Substitutions in a minibinder against ribosomal protein bL25

The target was large ribosomal subunit protein bL25, from Bacteroidota.

Target sequence: MKTIELSAALRTETGKKAAKQARKSELVPAIIYGAGENIMISLNEKEVNKVIYTPNVYLIKVNIDGKVYDTILKEVQFHPVTDKVLHIDLFRVLADKPVTVALPVNLVGQAEGVKMGGRLLQVVRKIRVNGLVNNLPDSIDVDVTNLALGKSIMVGELNFEGFNIVEPKSMVIATIKATRASREAAQQQEEE

Starting binder sequence: QFDLEGLTNSELSRMMDEVEEAIAYAEENPSPENRRALRYLRRLYVRLYRVDRESGIYRDADPQ

Modelled complex:
């Protein structure tokens, strides 16, 4: 997995008073959980934006006064009116415990269906996987080279070592849609 | 503004990718215009995120 380090401070106040500190609008309250202990922290908003508004999925190394916690972003709460980030949930990762992470899908290869004039449509952006963090890739690379016109590739066709895909086998990842141009091109080739 | 609930899963996926690319560009190239664009783009991202999270894979009308 890709890594990023964020600096954090322990929160000295909890509840609504801490959330109402308008002078600290550069800070985002967060919690680290999942290993028997809840750690309440504040993160810098600009740093947080780098892990929220991104296709990348990070192993987030949270540094609190020199102590580093390995975490995964689990939940983001956005304000219903302003759309600002209100709160972040970080799941603590341990090297010997499996975690479930939604990893980004990366379609690779030039599909045969596209060469025939079809349109490649990516249906899902992320696929949930379960495994040890050291066995998790940066992304799920799905080879579409042999994907034919009018065909789809589904989760059940994927096979990876070191982790399990936890999505339904019938989940469509990508499809090649036939177009009027692709049908006309195919007919023209046959008549040649 | 735009009816995001009417998007297919593939349309939503494309829009989120484009918005994320635009955000990355604006963050790498700071300017007064790009800072304004970032505020708009991040709000659009949040709207798309909510639709994506609520709808899941069952939004696409006809995956073939």
């Amino acid at each position: 997995m890709k890594t990023i380090e964020l600096s954090a401070a322990l929160r000295t106040e909890t509840g609504k008073k801490a959330a109402k500190q308008a002078r600290k609008s550069e800070l985002v309250p967060a919690i680290i959980y999942g290993a028997g202990e809840n750690i309440m922290i504040s993160l810098n908003e600009k740093e947080v934006n780098k892990v929220i508004y991104t296709p990348n999925v990070y192993l987030i190394k949270v540094n609190i006064d020199g102590k580093v916690y390995d975490t995964i972003l689990k939940e983001v709460q956005f304000h219903p009116v302003t759309d600002k980030v209100l709160h972040i949930d970080l799941f603590r990762v341990l090297a010997d415990k499996p975690v479930t992470v939604a990893l980004p899908v990366n379609l690779v290869g030039q599909a045969e269906g596209v060469k025939m004039g079809g349109r490649l449509l990516q249906v899902v952006r992320k696929i949930r996987v379960n495994g040890l963090v050291n066995n998790l890739p940066d992304s799920i690379d799905v080879d579409v080279t042999n994907l034919a016109l009018g065909k789809s590739i589904m989760v059940g066709e994927l096979n990876f070592e070191g982790f399990n895909i936890v999505e339904p086998k019938s989940m469509v990842i990508a499809t090649i849609k036939a177009t009027r141009a692709s049908r006309e091109a195919a007919q023209q080739q046959e008549e040649e | 503004q735009f009816d995001l609930e009417g998007l297919t899963n593939s349309e939503l996926s494309r829009m989120m990718d484009e918005v994320e690319e635009a955000i990355a560009y604006a963050e790498e190239n700071p300017s007064p215009e790009n800072r304004r664009a970032l505020r708009y783009l991040r709000r659009l991202y949040v709207r798309l995120y909510r639709v994506d999270r609520e709808s899941g894979i069952y939004r696409d009308a006809d995956p073939q």

Every structure and binding outcome here was predicted by computer, not measured.

1. When S10T and M16I were applied to the starting binder, our first reference, predicted binding went down. In the binder's first helix, S10 had grazed target L121, Q122 and V123, while M16 had rested against target R125. The variant could not be placed reliably. Both new side chains branch near the backbone, which helices tend to dislike, but neither could be blamed alone.

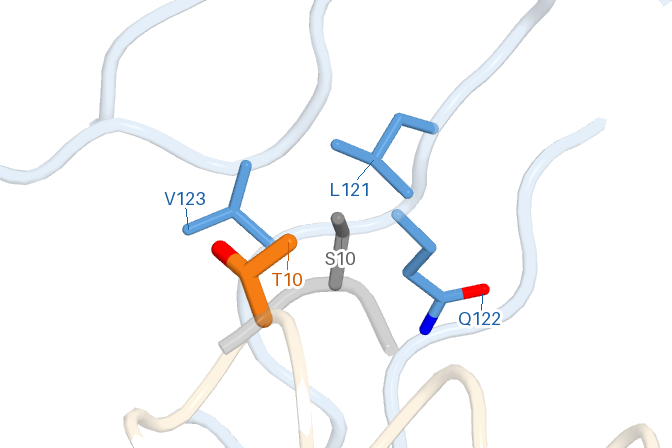
S10T beside target L121, Q122 and V123, with the old side chain gray, the new one orange and target residues blue. Dashes in these pictures mark polar contacts in a single prediction; only those that persist from model to model count as bonds in the text.

2. For S13L with R14E, the computation gave weaker binding. Binder S13 had touched target R125, and binder R14 had sat near the like charge of target R119. Reversing that charge looked helpful on paper, but any benefit may have been outweighed by the bulkier leucine. No dependable bound structure emerged to settle the matter.

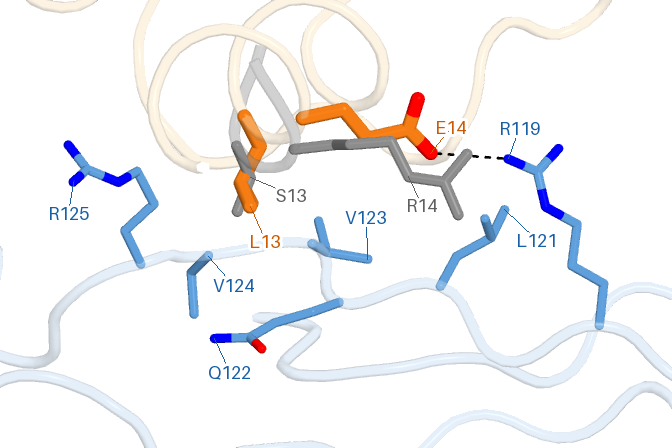
S13L and R14E with target R119 and the stretch from L121 to R125.

3. The E20H variant was predicted to perform far better than the reference. In the first helix, E20 had lain against target T54 and P55 and formed a salt bridge with target R125. Histidine kept that packing and added a hydrogen bond to the backbone of target Y53, plausibly because its ring can donate one where a charged glutamate cannot. The binder also shifted: its M16 and D17 let go of target R125, its R14 left target R119, and its N9 and S10 bonded to the backbone of target V123 and Q122, respectively. This became the reference.

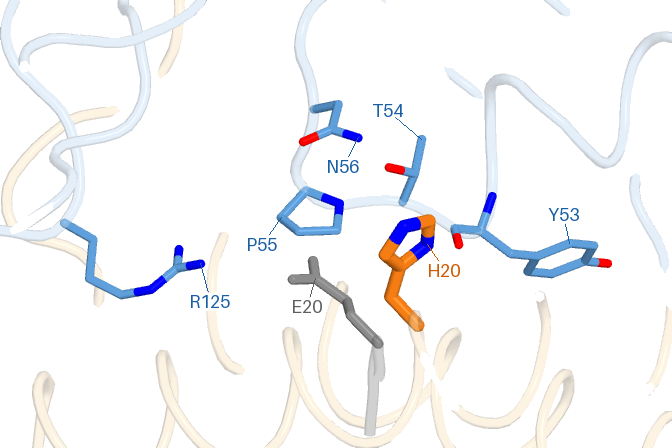
E20H with target Y53, T54, P55 and R125.

4. With S13I applied, modelled binding fell. Binder S13 had by now formed a hydrogen bond to target R125. Isoleucine, lacking a hydroxyl, merely leaned on target Q122 and R125, while binder N9 and L12 lost their packing against that arginine. The new contacts apparently did not repay those losses.

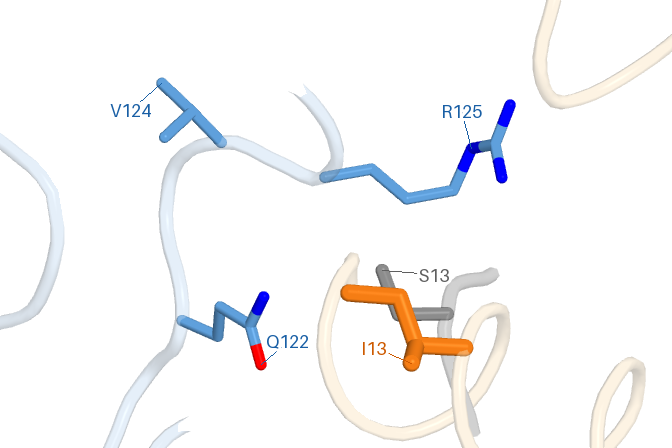
S13I near target Q122, V124 and R125.

5. Computed binding for A61L was essentially unaltered. Neither alanine nor leucine at this position in the binder's tail held a lasting contact with the target, so the extra hydrophobic surface seemed to go unused. The reference stayed.

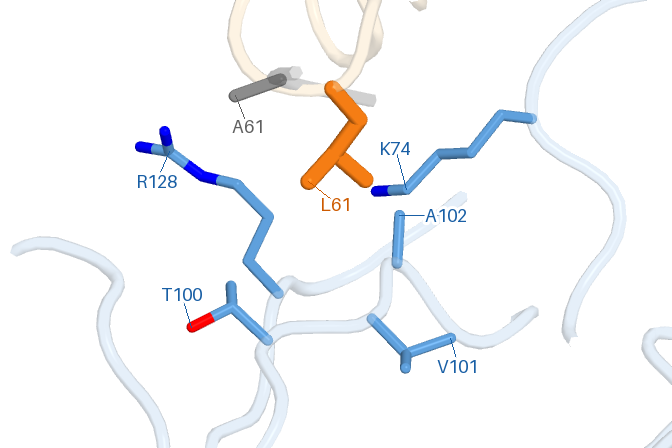
A61L with target K74, T100 and R128.

6. The variant carrying V46M and A61T performed far worse than the reference in the prediction, and had no reliable placement. V46, in the binder's second helix, had nestled against target F78 and D83, whereas binder A61 had no steady partner. A long methionine crowding a snug site was the likelier cause, though this round did not separate the two substitutions.

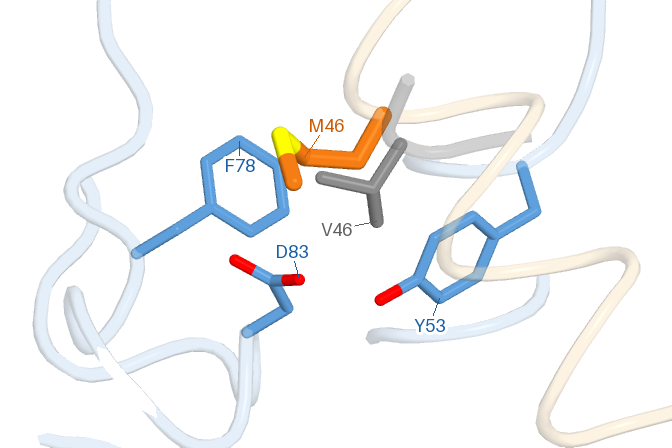
V46M with target Y53, F78 and D83.

7. When I23L and R53W were introduced, predicted binding dropped sharply. Leucine in the first helix still met target Y53, as isoleucine had. In the second helix, R53 had formed a salt bridge with target E75, and tryptophan found no stable contact in its place. Losing that charge pair may have mattered, but so may the tryptophan's bulk or the leucine's different shape.

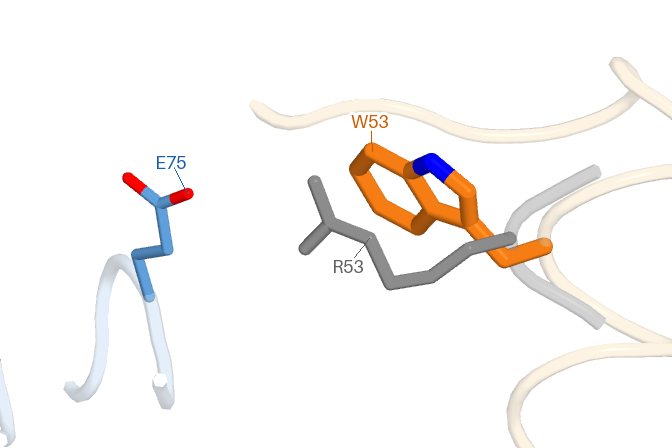
R53W with target E75.

8. The calculation for S13D with R50Q gave much weaker binding. Binder S13 had hydrogen-bonded to target R125, while R50, in the binder's second helix, had held both the backbone of target H79 and the charge of target D83. The variant's position was uncertain, but a neutral glutamine could not have kept that salt bridge. The aspartate's share of the loss remained unknown.

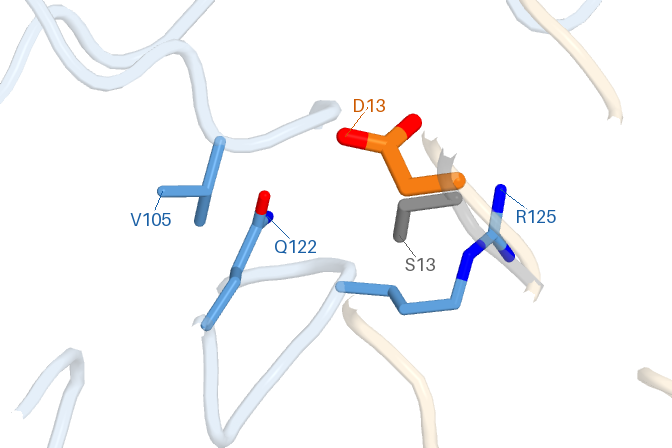
S13D, with the variant overlaid on the earlier design's pose, near target V105, Q122 and R125.

9. The P63A variant was predicted to be on par with the reference and was not kept. Near the binder's end, P63 had touched target F91, and alanine gave up that contact, which suggested that it contributed little.

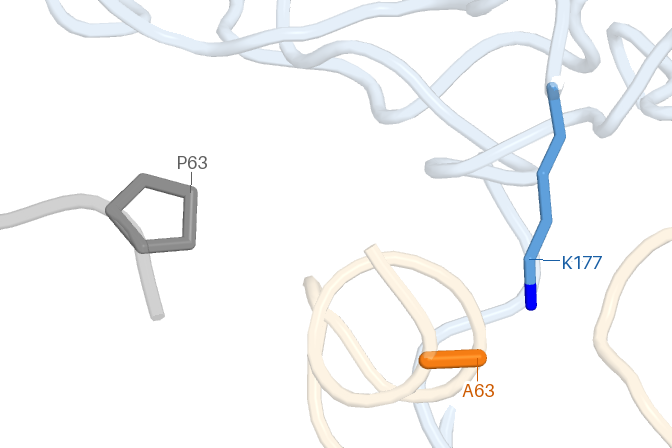
P63A, with the old binder overlaid on the new pose, alongside target K177.

10. Once V46A was applied, expected binding went down. Alanine still reached target F78 and D83, and binder Y49 even gained a hydrogen bond to the backbone of target V76. The smaller side chain probably filled the site less well. Together with round 6, this suggested a preference for something of valine's size.

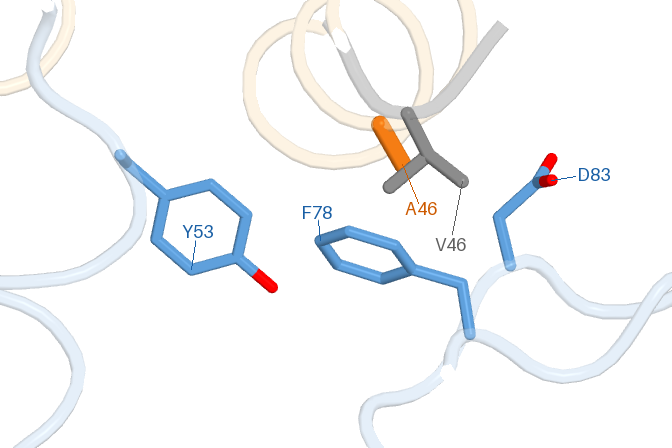
V46A with target Y53, F78 and D83.

11. For S10M with D17R, the computation gave tighter binding. Binder S10 had bonded to the backbone of target Q122; methionine instead lay along target L120, L121 and Q122, and binder N9 took up a bond to that same backbone. Binder position 17 only brushed target P55 before and after, and binder I57 lost touch with target V124. A flexible, nonpolar side chain covering the target strand was a plausible explanation, although neither substitution was tried alone. Both entered the reference.

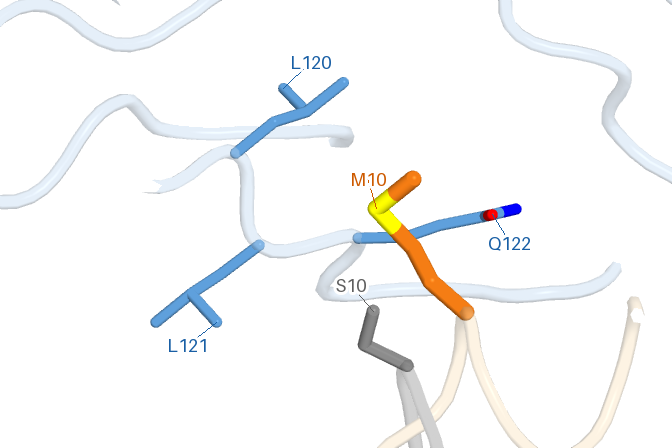
S10M with target L120, L121 and Q122.

12. The variant with Y49R and G56Q performed about as well as the reference in the model. Arginine kept the tyrosine's contact with target F78 and added target V76, while glutamine in the binder's tail reached target K126. The binder shifted, however, and its R50 lost the bond to the backbone of target H79. Gains and losses may have cancelled, and the pair was set aside.

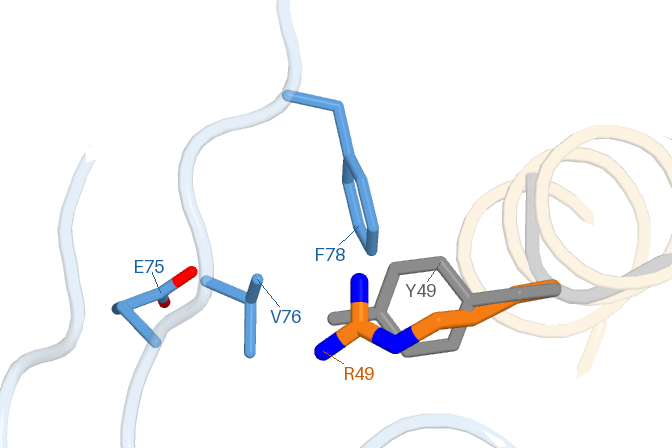
Y49R with target E75, V76 and F78.

13. With R42K applied, predicted binding stayed flat. In the second helix, lysine lay against target Y53 as arginine had, so either long, positive side chain seemed to serve. Binder E27 gained a hydrogen bond to target N49, and binder Y45 lost contact with target P55. The reference kept R42.

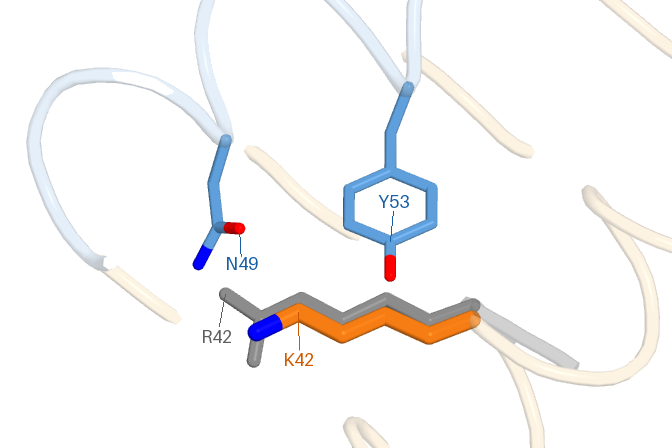
R42K with target N49 and Y53.

14. Computed binding for R53K was about unchanged. In this reference, binder R53 only skimmed target K74 and E75, whereas lysine made a salt bridge with that glutamate. The bridge brought no evident benefit, perhaps because water competes well for exposed charges, and lysine was not adopted.

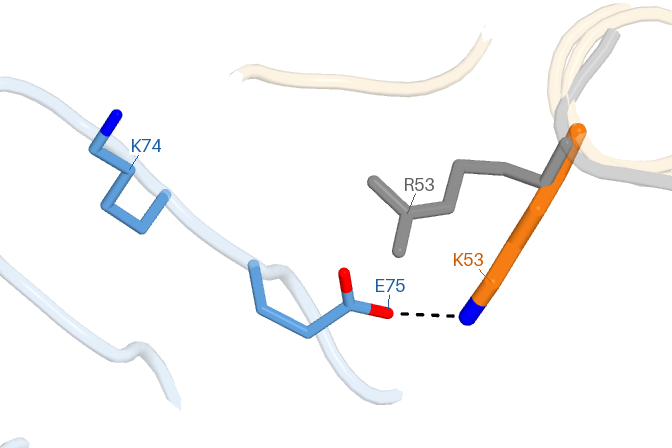
R53K with target K74 and E75.

15. The variant combining S13I and G56Q was predicted to match the reference, which stayed in place. Isoleucine rested on target R125, glutamine grazed target R125 and K126, and binder Y58 gained contact with target R128. Unlike in round 4, binder S13 had no hydrogen bond to lose, which might explain the tolerance, although compensation by G56Q was also possible.

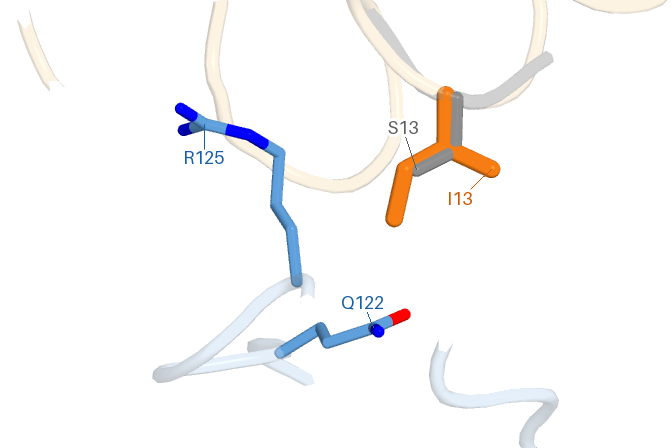
S13I with target Q122 and R125.

16. When N9S was applied, modelled binding declined. Early in the first helix, N9 had bonded to the backbone of target Q122 and V123 and lain against target Q122 and R125. Serine retained only the bond to V123, and was probably too short to span the site as the amide had. New packing between binder S13 and target R125 did not appear to compensate.

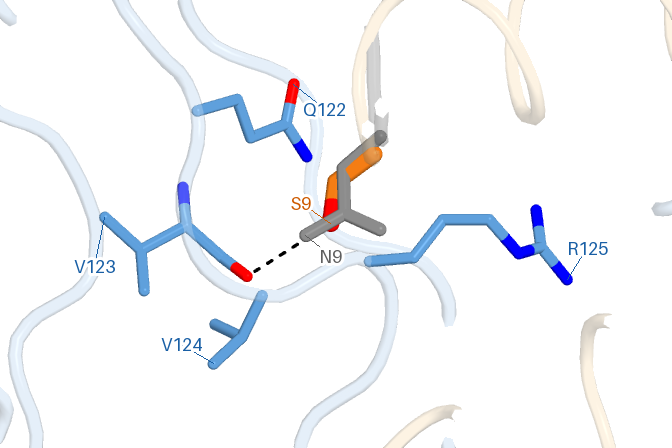
N9S with target Q122, V123, V124 and R125.

17. For A26L with Y49R, the calculation showed no real change in binding. Binder position 26 made no persistent target contact with either side chain, and arginine took over the tyrosine's contact with target F78. Binder Y58 gained target R128, while binder R50, as in round 12, lost its bond to the backbone of target H79. Neither substitution was kept.

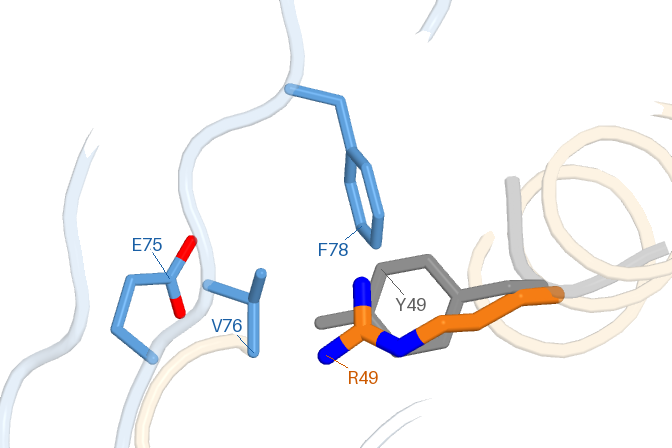
Y49R beside target E75, V76 and F78.

The best design came from round 11. It carried S10M, D17R and E20H, and was predicted to bind far better than the starting binder, with a confidently modelled interface.

Final binder sequence: QFDLEGLTNMELSRMMREVHEAIAYAEENPSPENRRALRYLRRLYVRLYRVDRESGIYRDADPQ

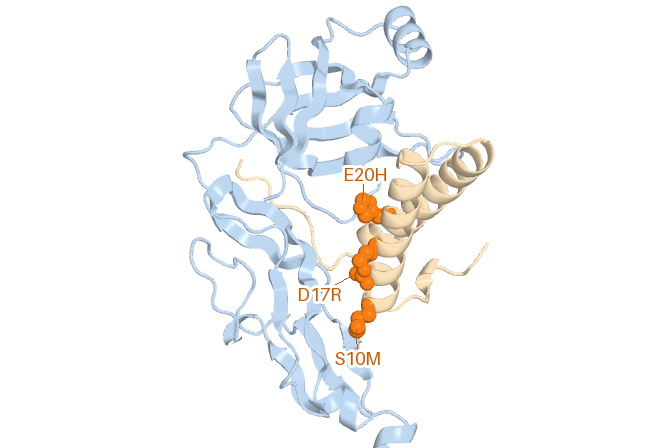
The whole final complex, with the target pale blue, the binder pale orange and side chains that differ from the start as orange spheres.

What, then, did this target want? Along the binder's first helix, the predictions favored side chains that hydrogen-bonded to the target's backbone: histidine at 20 for the loop from Y53 to P55, the clearest single gain, and asparagine at 9 for Q122 and V123. They also favored methionine at 10 along the target's L120 to Q122 strand, at least in company with arginine at 17.

Along the second helix, the predictions favored a compact, nonpolar valine at 46 against target F78 and D83, flanked by binder R43 and R50, whose positive charges paired with that aspartate. Binder I23, R42 and Y45 gathered around target Y53, binder D52 paired with target R125, and binder Y58 lay against target V124 and M171, although most of these contacts were never tested separately.

The predictions argued against shortening binder N9 or shrinking V46 and, less certainly because they came in pairs, against V46M, R50Q and R53W. Binder positions 26, 42, 49, 56 and 63 tolerated what was tried without improving, and an added contact did not by itself mean tighter predicted binding.